User: The target is a DUF7344 domain-containing protein from Natrialbaceae.

Target sequence: MVVWSTVEALVAIVAAVDETVVHALHSAGALAHTARRRALSILLEREPVGRERLAALLAADEAVPHDDAERIELTLHHEHLPRLEAELFVEYDHRSGDVVLWKEPDAVRESLESV

Starting nanobody: QVQLQESGGGLVQAGGSLRLSCAASGNTDSIYIMGWYRQAPGKERELVASISKLGRTKYADSVKGRFTISRDNAKNTVYLQMNSLKPEDTAVYYCAAVTLKNAGSRYRNPKNIEYWGQGTQVTVSS

This is the structural model for those sequences.
Amino acid sequence: MVVWSTVEALVAIVAAVDETVVHALHSAGALAHTARRRALSILLEREPVGRERLAALLAADEAVPHDDAERIELTLHHEHLPRLEAELFVEYDHRSGDVVLWKEPDAVRESLESV
Amino acid sequence: QVQLQESGGGLVQAGGSLRLSCAASGNTDSIYIMGWYRQAPGKERELVASISKLGRTKYADSVKGRFTISRDNAKNTVYLQMNSLKPEDTAVYYCAAVTLKNAGSRYRNPKNIEYWGQGTQVTVSS
Repeated sequence: MVVWSTVEALVAIVAAVDETVVHALHSAGALAHTARRRALSILLEREPVGRERLAALLAADEAVPHDDAERIELTLHHEHLPRLEAELFVEYDHRSGDVVLWKEPDAVRESLESV
Repeated sequence: QVQLQESGGGLVQAGGSLRLSCAASGNTDSIYIMGWYRQAPGKERELVASISKLGRTKYADSVKGRFTISRDNAKNTVYLQMNSLKPEDTAVYYCAAVTLKNAGSRYRNPKNIEYWGQGTQVTVSS
């Protein structure tokens, strides 16, 4: 019986840590890719941006591995913008290609500084 | 080239409810965010609630859980359901709209609002 109450306490602690870790991992995962971090930096200065223009700006960005704008645009559409949207960094209209920041700019800056 | 018309304001007792409407006309396809600001006497206009064309919402902390914004895209109309009203909610409520260029974080600054309604008075008596 004593062992069971201790196990219940440990399970509750692990569950609470798991929730916190899951939130941190989701935010860190969204910002793990250089292209996503640079996209947010661009949006902080000049939102809104269309998907095509954002891809062109990333293709010219010194921090982003060299690639052409068409390949970057496809990766933005299929991977990066959906991942940023899932963590509420942006709102992305898949039909129009429009991208705007959704999180407060200061929260975005703090997130970028923590990675 | 966009006109906003509010309706639904009035006098209500504390704890009561009101539903505001804002109908947009003109070049409404350009509108990305619609929402509500309010201004109490002697105070600055403050954001109350907003909704994007994709349905994503934001609320002022003072109204979270009491107010709900919704949008009818077919009618180009937004609604503000105001429940559990308090005397401090007394203000002129303005419909506000922006195009994409002023959407997102910019909508929170009233200087970036492109279109304003004429305002509707909400008075909550104690």

Advisor: All structures here are computed, so every effect on binding is a prediction rather than a measurement.

User: With each chain numbered sequentially, the first step makes binder mutations L54R and K58N in CDR2. L54 rests against target E91 and D93, while K58 touches target W102 and hydrogen-bonds to its backbone. What is the pair likely to do to binding?

Advisor: Likely diminish it, so the starting design remains the template. No reliable pose emerges, and neither mutation can be blamed individually.

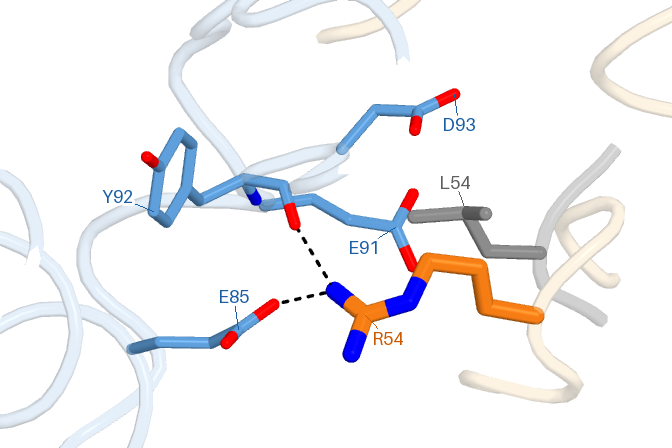
L54R near target E85, E91, Y92 and D93, with the old side chain gray, the new one orange and target residues blue. Throughout, dashed lines are the polar contacts of just the one model drawn; the text follows the consensus of the predictions, so the two can differ.

User: Binder I33, in CDR1, has no steady target contact, and K58 meets target W102. For I33L with K58D, which way does binding move?

Advisor: Upward: predicted binding improves, and both mutations enter the template. L33 lies against target W102, D58 only grazes it, and binder R108 gains a hydrogen bond to its backbone. Better packing around the tryptophan may help, though the two mutations' effects cannot be separated.

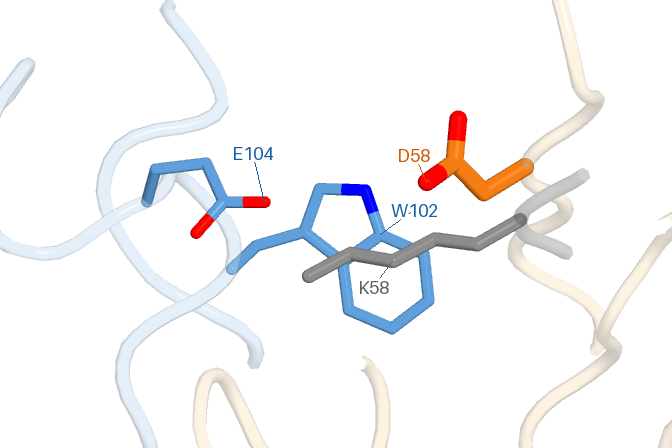
K58D beside target W102 and E104.

User: Binder G104, in CDR3, just brushes target E47, V100 and L101. Does G104I tend to improve or spoil binding?

Advisor: It is predicted to improve it, and joins the template. I104 contacts target V100, and its backbone hydrogen-bonds to target E47. Nearby binder residues gain some contacts and lose others. A branched hydrophobic side chain probably fills space and steadies the loop.

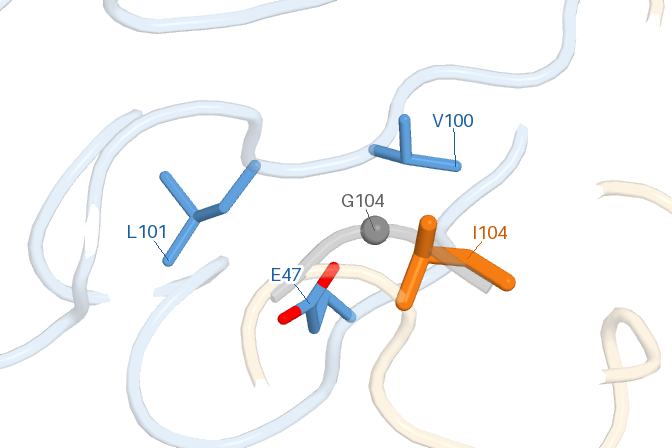
G104I with target E47, V100 and L101.

User: Binder R56, in CDR2, salt-bridges target E91 and leans on W102. Binder R108, in CDR3, salt-bridges target E104 and hydrogen-bonds to the W102 backbone. Would R56Y with R108N disrupt binding?

Advisor: Yes, severely in the prediction, so the template stands. There is no dependable pose, plausibly because two salt bridges disappear together.

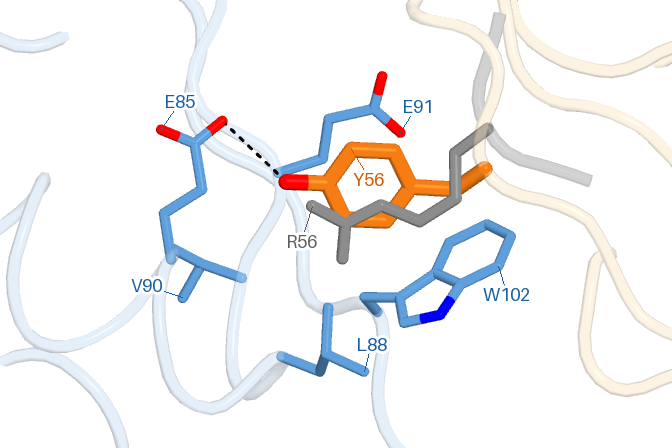
R56Y among target E85, L88, V90, E91 and W102.

User: Binder I104 touches target V100 and bonds to E47 through its backbone. True or false: I104L strengthens binding.

Advisor: False; predicted binding gets much weaker, and I104 stays. Leucine meets target P105 instead, and binder R108 loses its bond to target W102. Side-chain shape seems to matter beyond hydrophobicity.

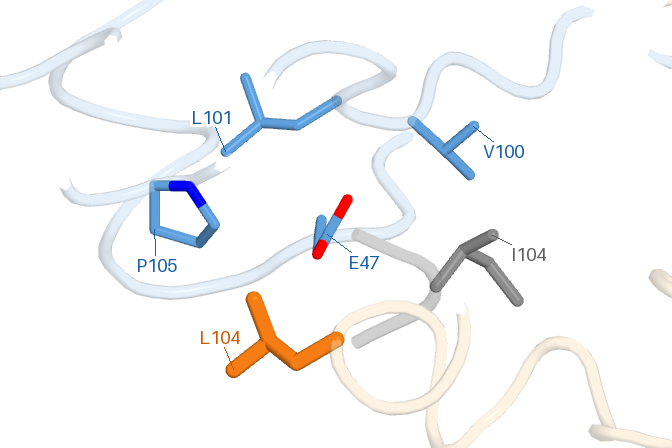
I104L with target E47, V100, L101 and P105.

User: Binder R56 pairs with target E91 and lies against W102. Is R56S an improvement?

Advisor: No, a large predicted regression, and it is dropped. No trustworthy pose is found. Serine presumably lacks both the charge and the reach for those contacts.

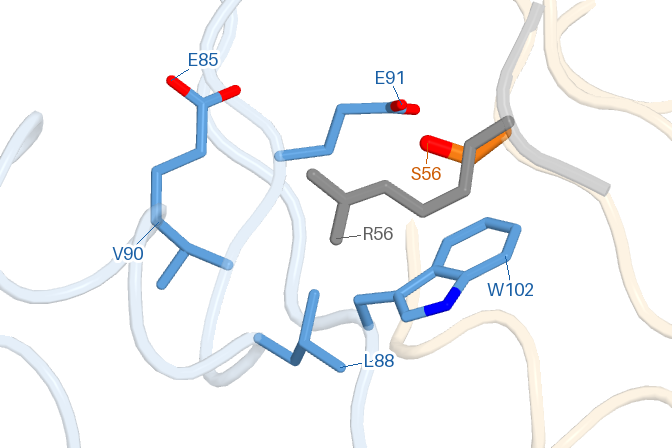
R56S laid onto the template's pose, near target E91 and W102.

User: What is R56E likely to do, replacing that same partner of target E91 and W102?

Advisor: Likely diminish binding sharply, so R56 remains. The pose is uncertain, but a carboxylate here would probably repel target E91.

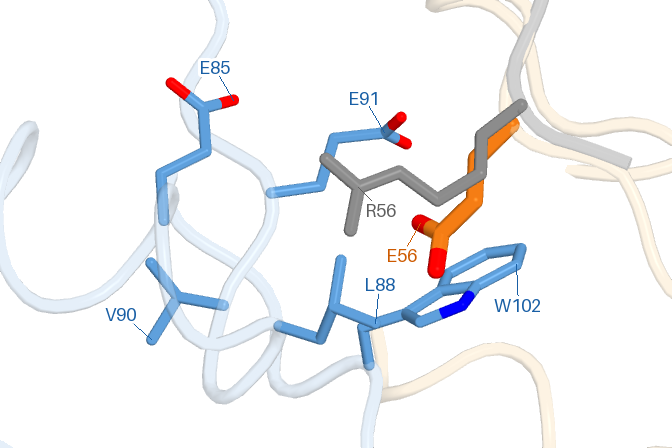
R56E overlaid on the template's pose, near target E85, E91 and W102.

User: I104S puts a small polar residue where the binder meets target V100 and E47. In which direction does binding change?

Advisor: Steeply downward in the model, so I104 is kept. Serine hydrogen-bonds to target E47, but the V100 contact goes, as does binder A103's contact with E47. A polar bond apparently cannot replace the hydrophobic fit.

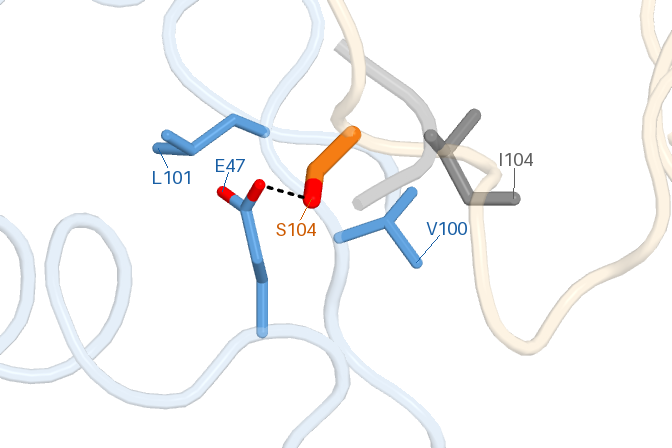
I104S beside target E47, V100 and L101.

User: Binder S105, in CDR3, hydrogen-bonds to target E47 through both side chain and backbone, and touches target L101 and P105. Does S105G help or spoil binding?

Advisor: It is expected to spoil it badly, and is discarded. Glycine makes a backbone bond with target L101 but loses both E47 bonds. The missing hydroxyl and added flexibility may loosen the loop.

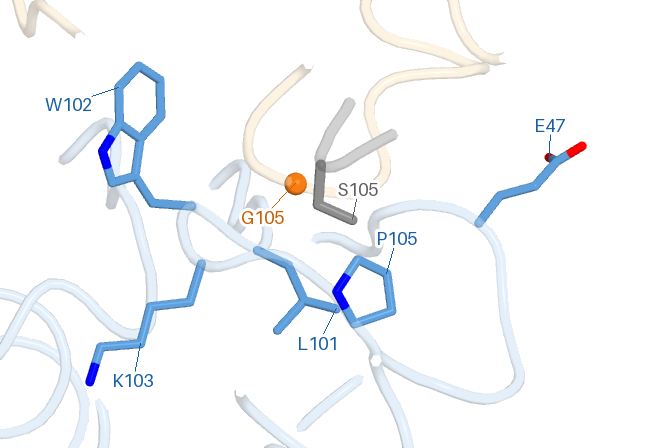
S105G with target E47, L101 and P105.

User: Binder R108 salt-bridges target E104 and bonds to the W102 backbone. Would R108Y disrupt binding?

Advisor: Yes, modelled binding suffers greatly, and the template keeps R108. Tyrosine retains the hydrogen bond and still touches target E104, which points to the lost charge pairing, although neighbouring binder residues also lose contacts.

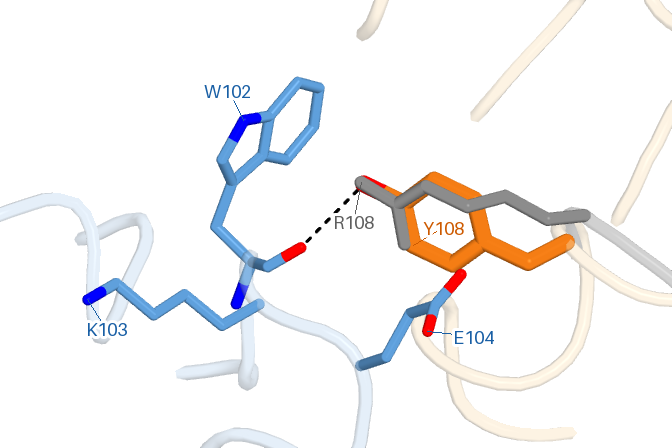
R108Y beside target W102, K103 and E104.

User: True or false: R56Y alone, replacing the binder arginine at target E91 and W102, strengthens binding.

Advisor: False; computed binding is far weaker, so R56 stays. The pose is unresolved even with binder R108 intact, suggesting that an aromatic ring cannot stand in for the salt bridge.

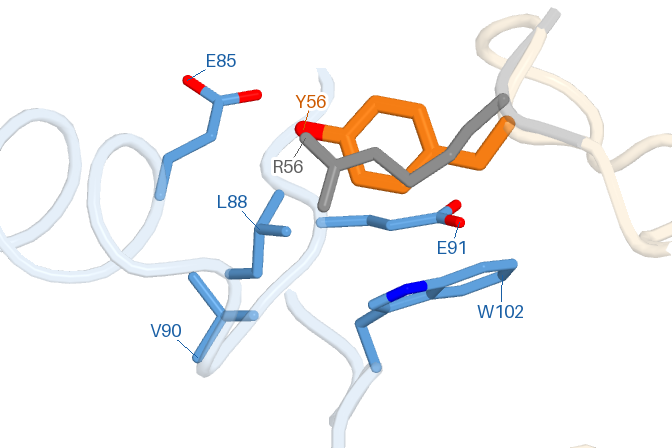
R56Y near target E85, E91 and W102.

User: Binder Y32, in CDR1, hydrogen-bonds to target E91 and sits against E91 and V100. Does Y32N represent an improvement?

Advisor: No, a major predicted setback, and Y32 is retained. The variant has no convincing placement. Asparagine can form hydrogen bonds but may be too short to span both residues.

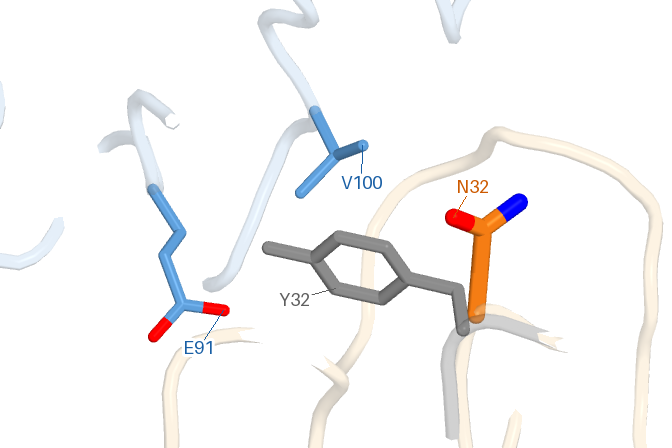
Y32N laid onto the template's pose, beside target E91 and V100.

User: Binder R106, in CDR3, touches target P105 and lies near target R109, another positive charge. What is R106I likely to do?

Advisor: Likely weaken binding greatly, so it is not carried forward. No clear pose results. Removing a repulsion might have been expected to help, and the contacts do not explain the loss.

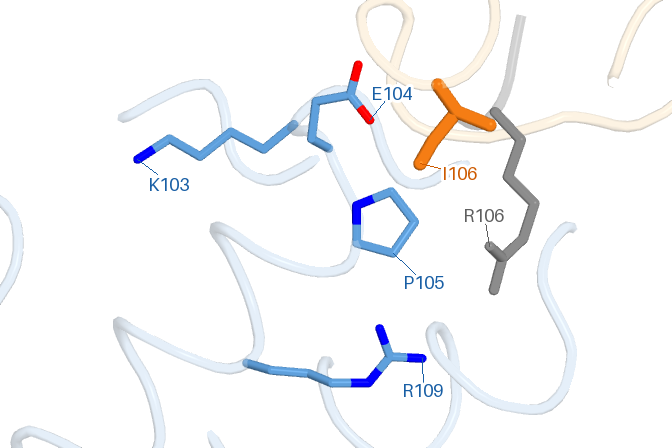
R106I overlaid on the template's pose, near target P105 and R109.

User: R56W places a large ring where the binder's arginine meets target E91 and W102. Which way does binding go?

Advisor: Far downward in the prediction, leaving the template unchanged. Tryptophan spreads over target E85, L88, V90, E91 and W102, but the salt bridge is gone, and binder Y107 and R108 each lose a W102 contact. Broader packing seems a poor trade for charge here.

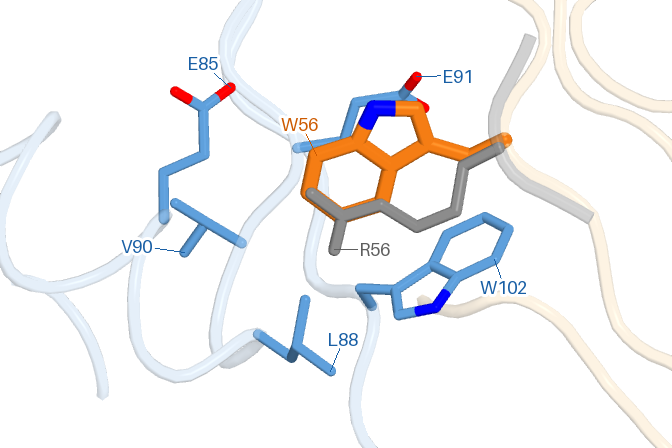
R56W among target E85, L88, V90, E91 and W102.

User: Binder L54 rests on target E91 and D93. Does L54E tend to improve or spoil binding?

Advisor: It is predicted to spoil it severely, so L54 stays. No firm pose appears, possibly because the new acid faces two others.

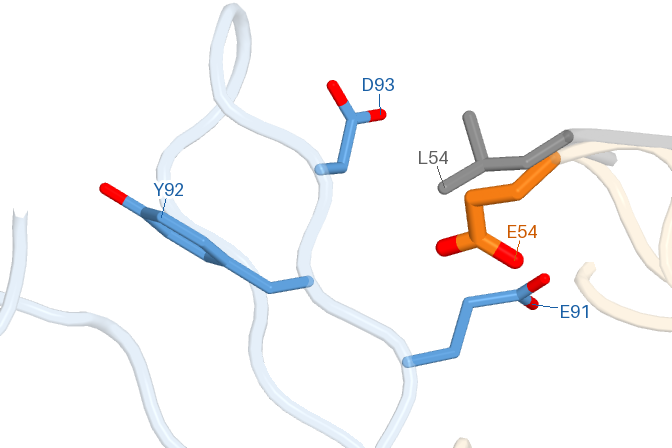
L54E laid onto the template's pose, by target E91, Y92 and D93.

User: Binder Y32 contacts target E91 and V100, and binder L54 contacts target E91 and D93. Would Y32Q with L54I disrupt binding?

Advisor: Yes, heavily in the model, and neither is kept. The binder's placement is uncertain. Both may disturb the fit around target E91, but this step cannot tell which matters more.

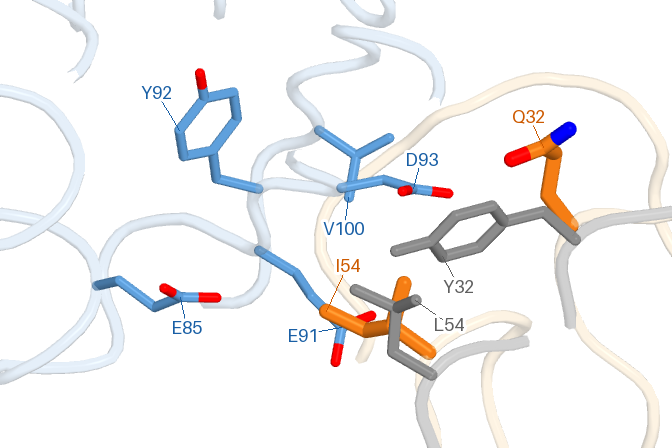
Y32Q and L54I overlaid on the template's pose, near target E91, D93 and V100.

User: Binder Y107, in CDR3, lies against target W102. True or false: Y107R strengthens binding.

Advisor: True, predicted binding improves, and R107 enters the template. It still touches target W102 and takes over the bond to that backbone from binder R108. Binder I104 also reaches W102, and binder S105 gains a backbone bond with target L101. These gains probably outweigh losing I104's bond to target E47 and binder K53's salt bridge to target D93.

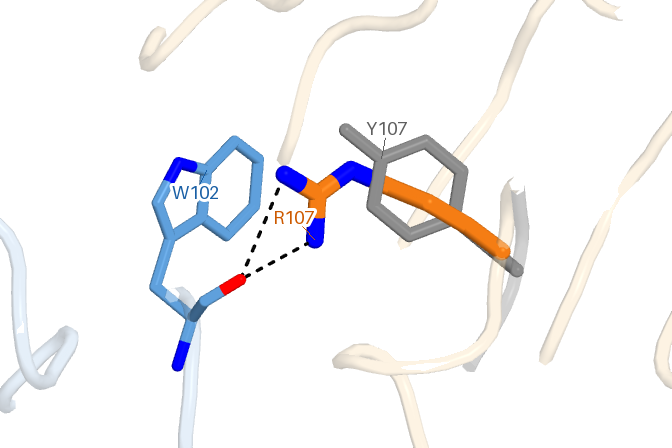
Y107R beside target W102.

User: Binder S105 now hydrogen-bonds to target E47 and the L101 backbone, and touches target L101 and P105. Is S105G an improvement on this template?

Advisor: No, again a large predicted regression, so S105 remains. Glycine only skims the target from L101 to P105, suggesting that serine anchors the loop in both templates.

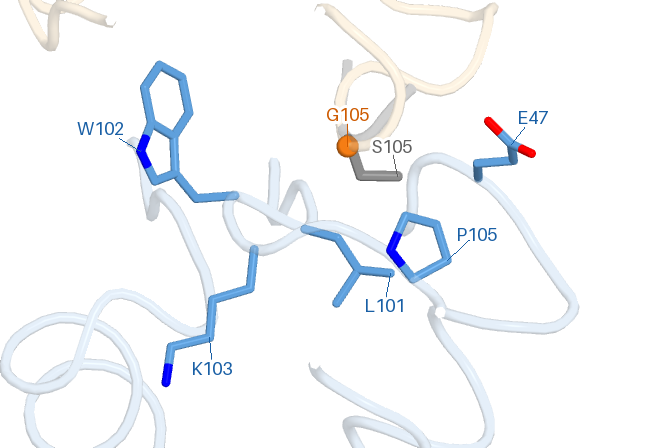
S105G with target E47, L101, W102, K103 and P105.

User: Which design is best overall?

Advisor: The one carrying I33L, K58D, G104I and Y107R. It is predicted to bind far better than the start, with a confidently modelled interface.

Final sequence: QVQLQESGGGLVQAGGSLRLSCAASGNTDSIYLMGWYRQAPGKERELVASISKLGRTDYADSVKGRFTISRDNAKNTVYLQMNSLKPEDTAVYYCAAVTLKNAISRRRNPKNIEYWGQGTQVTVSS

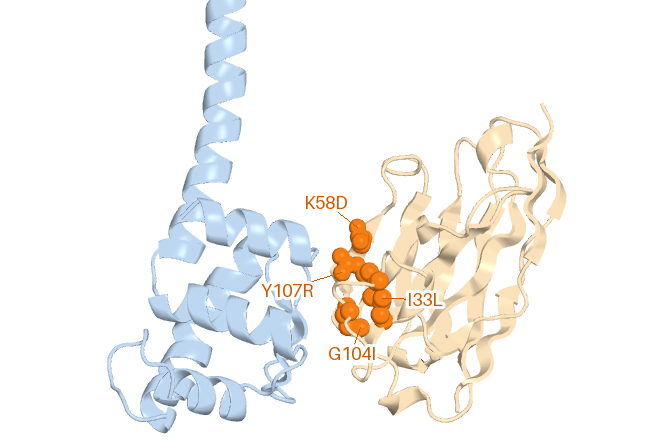
The final complex, with the target pale blue, the binder pale orange and side chains that differ from the start as orange spheres.

User: What does this target want from a binder?

Advisor: The predictions favor a binder that surrounds target E91 and W102. The glutamate takes a salt bridge from binder R56 and hydrogen bonds from binder Y32 and S52, with uncharged L54 alongside. The tryptophan is enclosed by binder L33, R56, I104 and R107, the last also bonding to its backbone.

In CDR3, they favor isoleucine at 104 against target V100, serine at 105 for target E47, and arginine over isoleucine at 106. Arginine also beats tyrosine at 108, though that comparison precedes Y107R, and R108 is not among the final design's main contacts.

They disfavor acids at binder 54 or 56, small or aromatic replacements for R56, asparagine at 32, leucine or serine at 104, and glycine at 105. Matching charge and shape appears to count for more than touching more of the target.